# Mutating a nanobody against a nitrogen starvation response protein

The target is an MSMEG_0570 family nitrogen starvation response protein from Gammaproteobacteria, possibly one domain of it.

Target sequence: MPALNFKVRWPDGSIDVCYSPSTVLHEYLKETQCYSVSEFLTRARSALNEASARVERKYGYQCSSAMDQLGRINMKAAKFNQDDDGRVEIISITP

Starting nanobody, numbered sequentially along the chain: QVQLQESGGGLVQAGGSLRLSCAASGRTDSILNMAWFRQTPGKEREFVAAIDMSNGGTLYADSVKGRLTISRGNAKNTVSLQMNVLKPDDTAVYYCAAHEILGGRWVTYWGQGTQVTVSS

The predicted pose of the binder on its target:
């Protein structure tokens, strides 16, 4: 199953390279698009949960890499006030 | 809903220590992480530290790294902030925060704040 990396810029300018074990990510996030922190979290969670479910159906094992990635996103988001104008930019989505 | 209660603030001389505590009550089983922020008059609220409530992983602001330590407390859904080698610049109201997913949305709960004053 093809995996993707998605590079994001957080409101403080920091950049993270995130992992998705499924191309289903494209159904939730678009390259070059900016999202509020809250909207990004909603979309990323949905994408990584579905990616994890697809891996589990195909291989019979829970995908720990998708859940670990979601945990890291949740922790980074804890730095930011979701009510602010802060935006998360999807810099790139690459195989 | 989630309610947060901070305690442990006060007046301390520079170089001293304080331990802040925050207890979450109410519907707490879905809390993902808890955090400390601080605010001085005329400035925006500033991130201090966060902890993952499931695995204990931590994140710190650069300005406090090595001096302040967030940890999970002995009581369920309690966090503390051990504050060492305090500087006058650490004077602020410290707020506890808790984050969860509710109805598919990221939600943040805030405490009332506790004052920390560091005198020279």
């Amino acid at each position: 199953m093809p995996a993707l990396n998605f590079k994001v810029r957080w409101p403080d300018g920091s950049i993270d390279v995130c992992y998705s074990p499924s191309t289903v990510l494209h159904e939730y996030l678009k390259e070059t698009q900016c999202y509020s922190v809250s909207e990004f979290l909603t979309r990323a969670r949905s994408a990584l949960n579905e990616a994890s479910a697809r891996v589990e159906r195909k291989y019979g094992y829970q995908c720990s890499s998708a859940m670990d990635q979601l945990g890291r996103i949740n922790m980074k988001a804890a730095k930011f006030n979701q009510d602010d104008d802060g935006r998360v930019e999807i810099i790139s989505i690459t195989p | 809903q989630v309610q947060l209660q901070e305690s442990g603030g006060g007046l301390v001389q520079a170089g001293g220590s304080l331990r802040l505590s925050c207890a979450a009550s109410g519907r707490t089983d879905s809390i993902l992480n808890m955090a400390w922020f601080r605010q001085t008059p005329g400035k925006e609220r500033e991130f201090v530290a966060a902890i993952d409530m499931s695995n204990g992983g931590t994140l710190y602001a650069d300005s406090v790294k090595g001096r302040l330590t967030i940890s999970r407390g002995n009581a369920k859904n309690t966090v503390s902030l051990q504050m060492n080698v305090l500087k006058p610049d650490d004077t602020a109201v410290y707020y506890c925060a808790a984050h969860e997913i509710l109805g598919g949305r990221w939600v943040t709960y805030w405490g009332q704040g506790t004052q920390v004053t560091v005198s020279s």

All structures and binding outcomes here are computational predictions, and none has been measured in an experiment.

## G to P at position 104 and R to K at position 105

In the binder's CDR3, G104 grazes target T42 and R45, while R105 has no steady contact. The pair of mutations is predicted to be neutral, so the starting nanobody remains the best design so far. The backbone of P104 hydrogen bonds to T42 and R45, and K105 brushes R45, without a net gain.

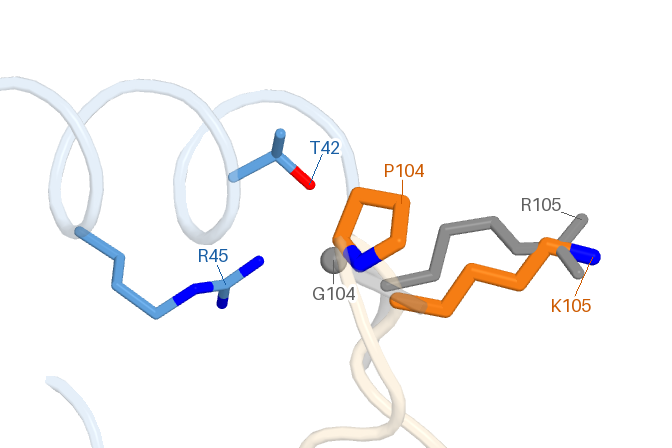
G to P at 104 and R to K at 105 near target T42 and R45, with old side chains gray, new ones orange and target residues blue. In every panel, a dashed line is a polar contact in that particular model; the discussion ignores those that don't recur across predictions.

## N to K at position 33 and G to L at position 104

N33 in CDR1 hydrogen bonds to the backbone of target N74 and rests against M75, while G104 skims target T42 and R45. Predicted affinity decreases sharply, and both mutations are dropped. No reliable binding mode emerges. Long, charged lysine may fit poorly in asparagine's place, but either mutation could be responsible.

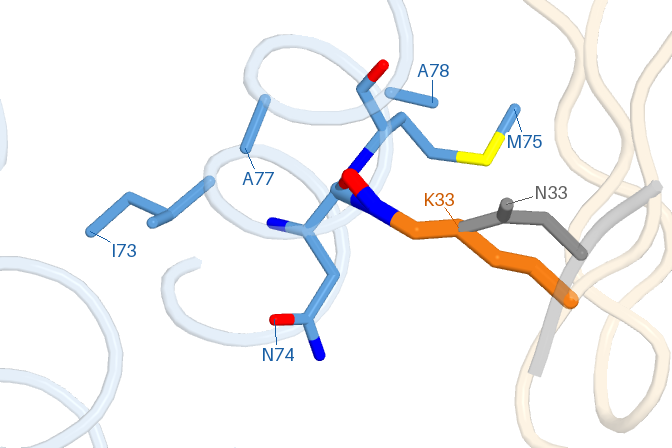
N to K at 33, with target I73, N74, M75, A77 and A78.

## L to F at position 59

L59 in CDR2 lies against M75 and K79 on a target helix. The predicted effect is strongly negative, and leucine stays. The model cannot place this variant with confidence, perhaps because a rigid ring does not follow the helix surface as leucine does.

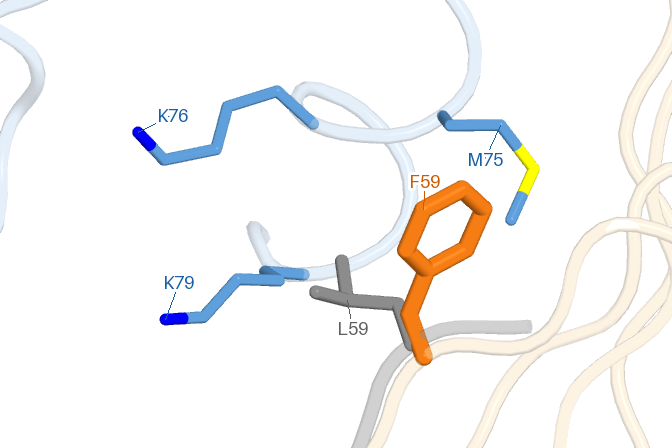
L to F at 59, overlaid on the earlier pose, with target M75, K76 and K79.

## A to G at position 50

A50 in CDR2 makes only light contact with target M75 and A78. Glycine is predicted to be highly damaging and is not kept. The complex becomes uncertain. Losing the methyl group may leave a gap or loosen the binder's strand.

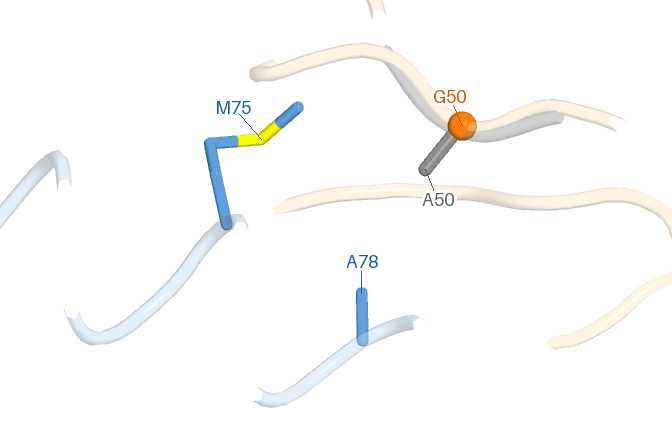
A to G at 50, overlaid on the earlier pose, with target M75 and A78.

## W to E at position 106

W106 in CDR3 spreads across target L41, N74, A77 and Q82. This design underperforms badly in silico and is set aside. It has no dependable pose, possibly because a negative charge is costly to bury beside L41 and A77.

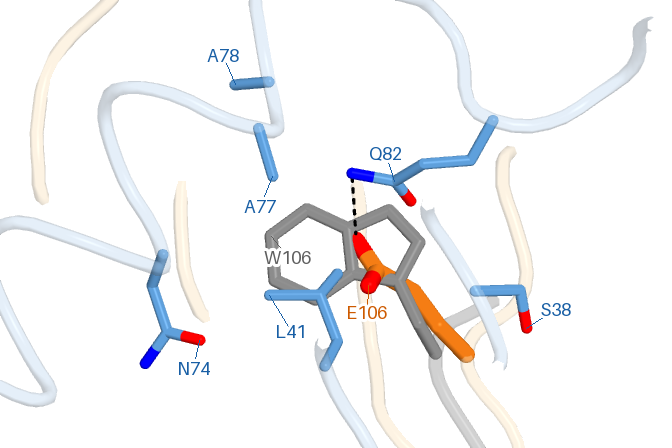
W to E at 106, with target S38, L41, N74, A77, A78 and Q82.

## L to H at position 32

L32 in CDR1 just reaches target N74. Histidine is predicted to be severely deleterious, so leucine remains. The binder's placement becomes unreliable, which so faint a contact does not explain.

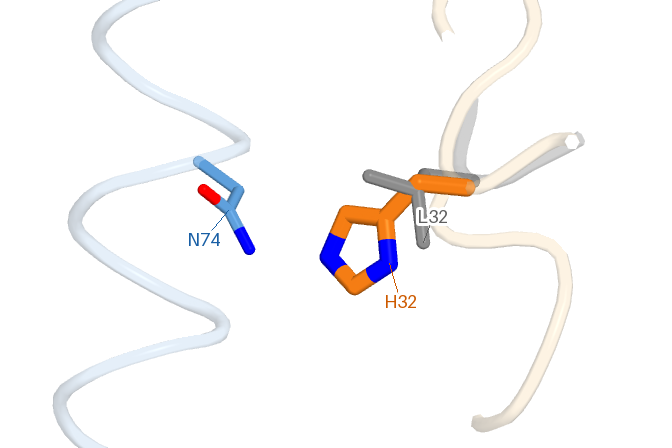
L to H at 32, with target N74.

## L to P at position 59

Proline replaces the binder leucine that covers target M75 and K79. Predicted affinity decreases steeply, and the mutation is discarded. No convincing complex forms. Proline probably gives up leucine's reach and may distort the strand as well.

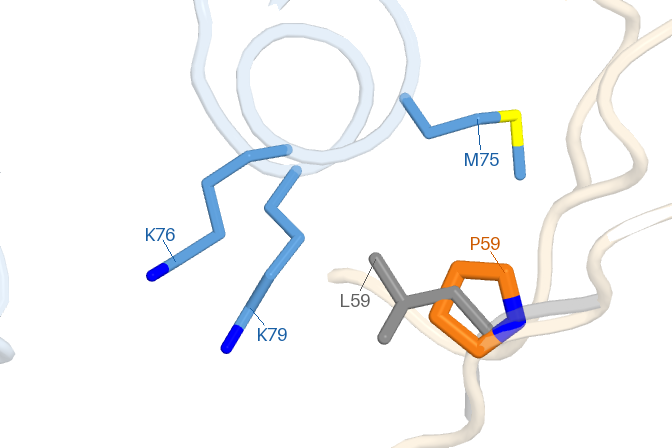
L to P at 59, overlaid on the earlier pose, with target M75, K76 and K79.

## H to F at position 99 and G to N at position 104

In CDR3, H99 sits against target A78, and G104 lightly touches target T42 and R45. The predicted effect is negative, and neither mutation is kept. F99 retains A78 and adds target N81, while N104 stays as marginal as glycine. The contacts do not explain the decline or show which mutation causes it.

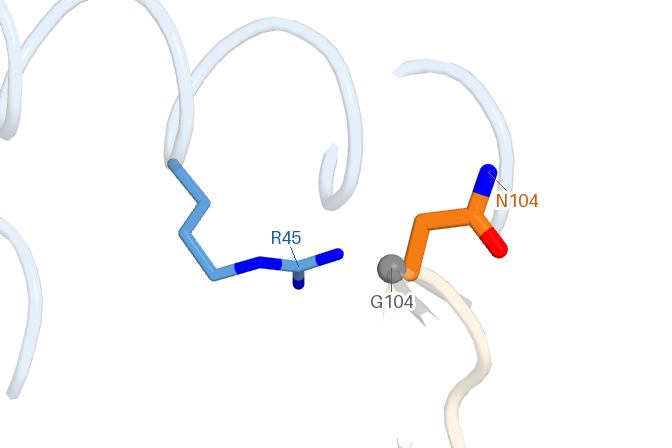
G to N at 104, with target R45.

## H to W at position 99

Tryptophan replaces the binder histidine that meets target A78. The change is predicted to be very damaging, so histidine stays. With no trustworthy pose to inspect, one plausible reason is that the double ring is too large for this spot.

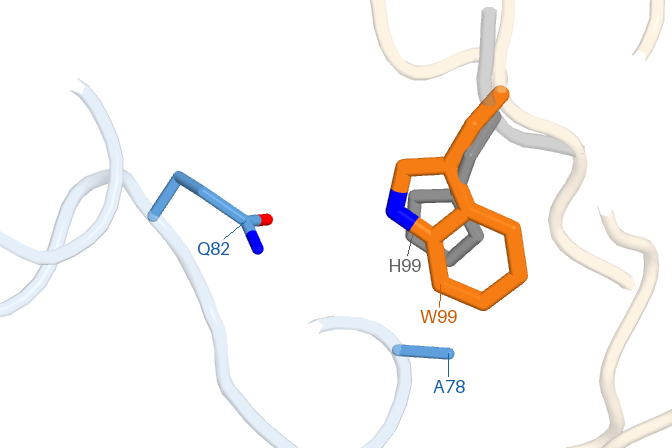
H to W at 99, overlaid on the earlier pose, with target A78 and Q82.

## I to D at position 101

I101 in CDR3 leans on target R45. Aspartate is predicted to be tolerated, but brings no clear gain and is not adopted. D101 keeps the contact and adds a salt bridge to R45. That attraction may only repay the cost of shedding water and losing hydrophobic surface.

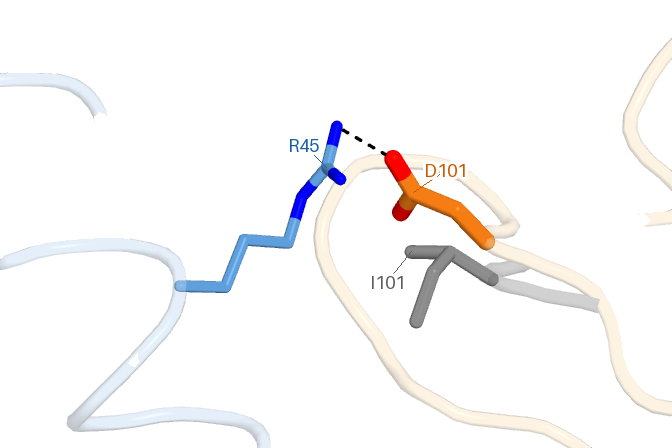
I to D at 101, with target R45.

## A to L at position 50

Leucine takes the place of binder A50, at the edge of target M75 and A78. The design falls far behind in silico and is dropped. Its pose is unresolved. Since glycine also fares poorly, the space seems suited to about one methyl group.

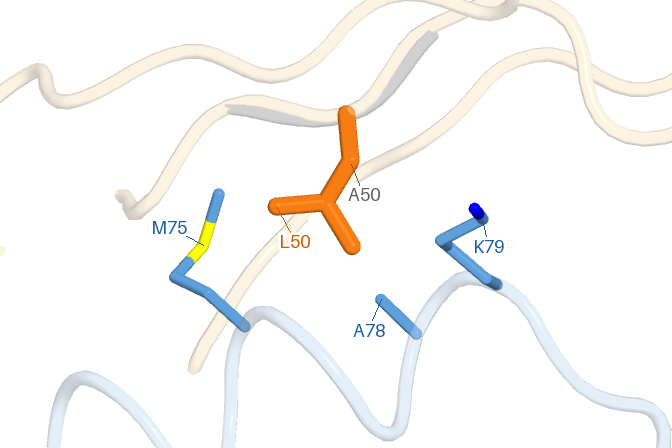
A to L at 50, overlaid on the earlier pose, with target M75, A78 and K79.

## D to W at position 52

D52 in CDR2 nestles against target M75. The predicted effect is heavily negative, and aspartate is retained. The model settles on no clear arrangement, perhaps because the bulky ring crowds the target helix.

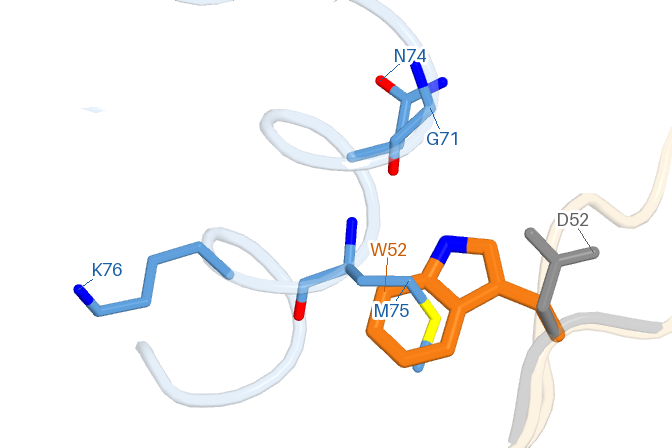
D to W at 52, with target G71, N74, M75 and K76.

## L to I at position 32 and L to Y at position 59

Binder L32 grazes target N74, and binder L59 contacts target M75 and K79. Together the mutations are predicted to be strongly deleterious, and both are discarded. No confident complex results. Tyrosine may share phenylalanine's difficulty at 59, though this pair cannot isolate it.

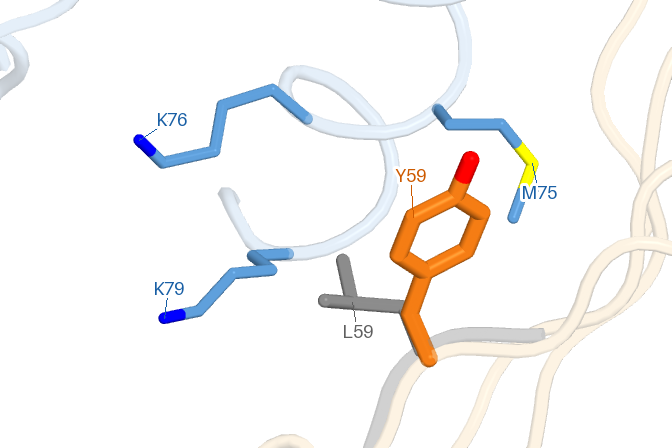
L to Y at 59, overlaid on the earlier pose, with target M75, K76 and K79.

## I to V at position 51

I51 in CDR2 has only a glancing contact with target M75. Valine is predicted to be neutral, leaving the best design so far unchanged. V51 touches M75 just as lightly, suggesting that the missing carbon matters little to the interface.

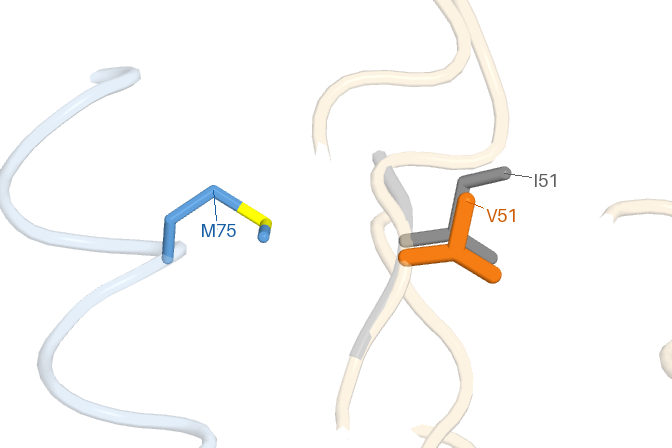
I to V at 51, with target M75.

## D to Q at position 52

Glutamine replaces the binder aspartate beside target M75. Predicted affinity decreases greatly, so aspartate stays. Q52 still lies against M75, and the contacts do not account for the loss. Both replacements tried here are larger and uncharged, so size or charge may matter.

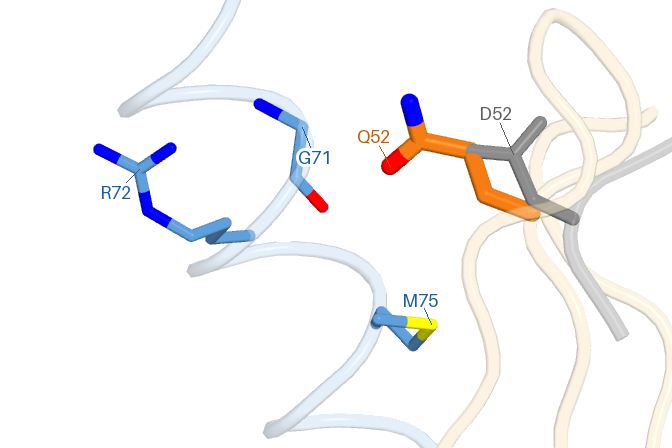
D to Q at 52, with target G71, R72 and M75.

## G to E at position 104 and T to A at position 108

Both CDR3 residues are peripheral, with G104 skimming target T42 and R45, and T108 skimming target Q82. Predicted affinity increases, and this becomes the best design so far, carrying both mutations forward. E104 still touches the same residues only lightly, A108 has no steady contact, and binder F37 loses its contact with target K79. A negative charge near R45 might help, but no salt bridge appears there, and neither mutation can be credited alone.

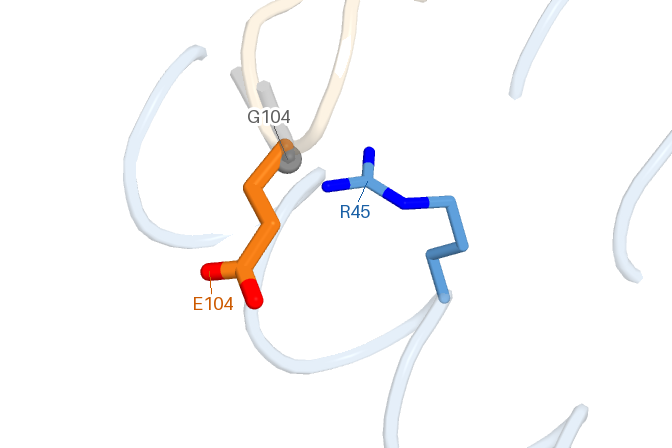
G to E at 104, with target R45.

## L to Y at position 59

In the design carrying E104 and A108, L59 rests on target M75 and K76. Tyrosine alone is predicted to be highly damaging and is not kept. The pose is again uncertain. Alongside phenylalanine and proline, this suggests that the site depends on leucine's particular shape.

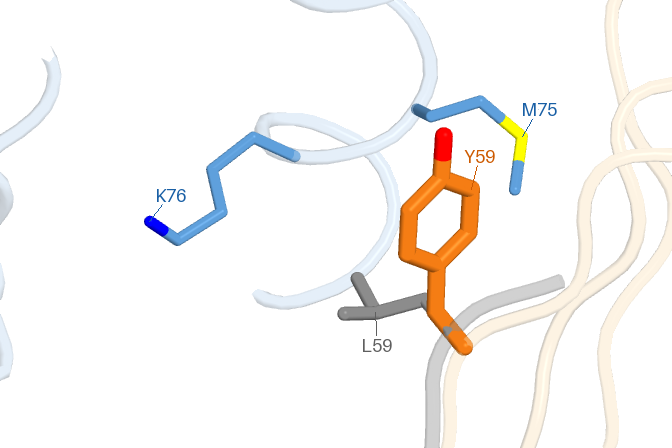
L to Y at 59, overlaid on the earlier pose, with target M75 and K76.

## W to Q at position 106

Glutamine replaces the binder tryptophan that spans target L41, N74, A77 and Q82. The mutation is predicted to be beneficial and joins E104 and A108. Q106 keeps the L41 contact and hydrogen bonds to the backbone of N74, while binder N33 loses its own bond to that backbone. Binder A50 now presses on target M75, and binder N55 hydrogen bonds to target D68.

Glutamine's neutral amide can donate a hydrogen bond to a backbone carbonyl, which charged glutamate cannot. This may explain their opposite outcomes, although glutamate was tried without E104 and A108.

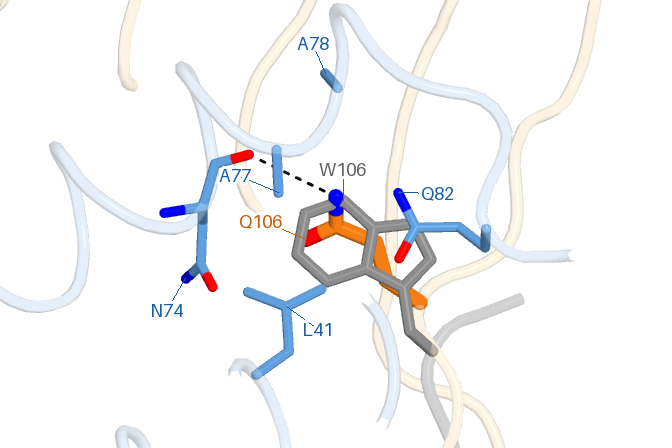
W to Q at 106, with target L41, N74, A77, A78 and Q82.

## The resulting design

The best design overall carries G to E at position 104, W to Q at position 106 and T to A at position 108. It outperforms the starting nanobody in silico, and its predicted interface is moderately confident.

Final sequence: QVQLQESGGGLVQAGGSLRLSCAASGRTDSILNMAWFRQTPGKEREFVAAIDMSNGGTLYADSVKGRLTISRGNAKNTVSLQMNVLKPDDTAVYYCAAHEILGERQVAYWGQGTQVTVSS

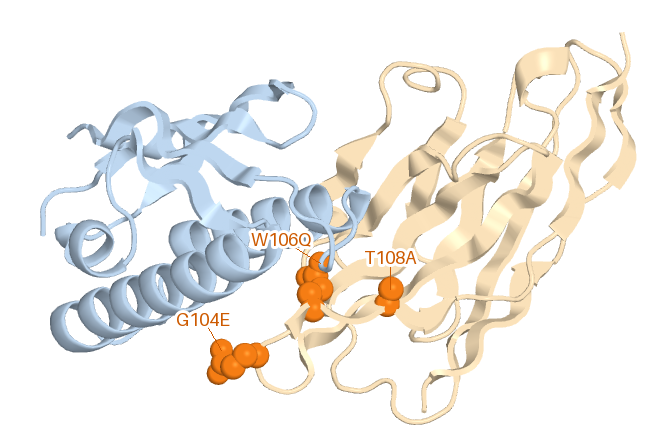
The whole final complex, with the target pale blue, the binder pale orange and side chains that differ from the start as orange spheres.

## What the predictions favor

The interface centers on the target helix around M75. Binder N33, A50, D52 and L59 surround that methionine, while binder H99, F47 and N55 meet target A78, K79 and D68, respectively. The predictions favor a close fit here: alanine at 50, short aspartate at 52, leucine at 59 and histidine at 99. They disfavor bulkier residues at these positions, as well as glycine at 50, proline at 59 and histidine at 32.

CDR3 appears more adaptable toward target L41, T42 and R45. Position 101 accepts either isoleucine or aspartate against R45. In the final model, E104 hydrogen bonds through its backbone to T42 and R45, and binder R105 forms a salt bridge with target D83, though E104 is supported only in combination with A108. At 106, the predictions favor a neutral amide that can touch L41 and bond to the N74 backbone, and they argue against a negative charge.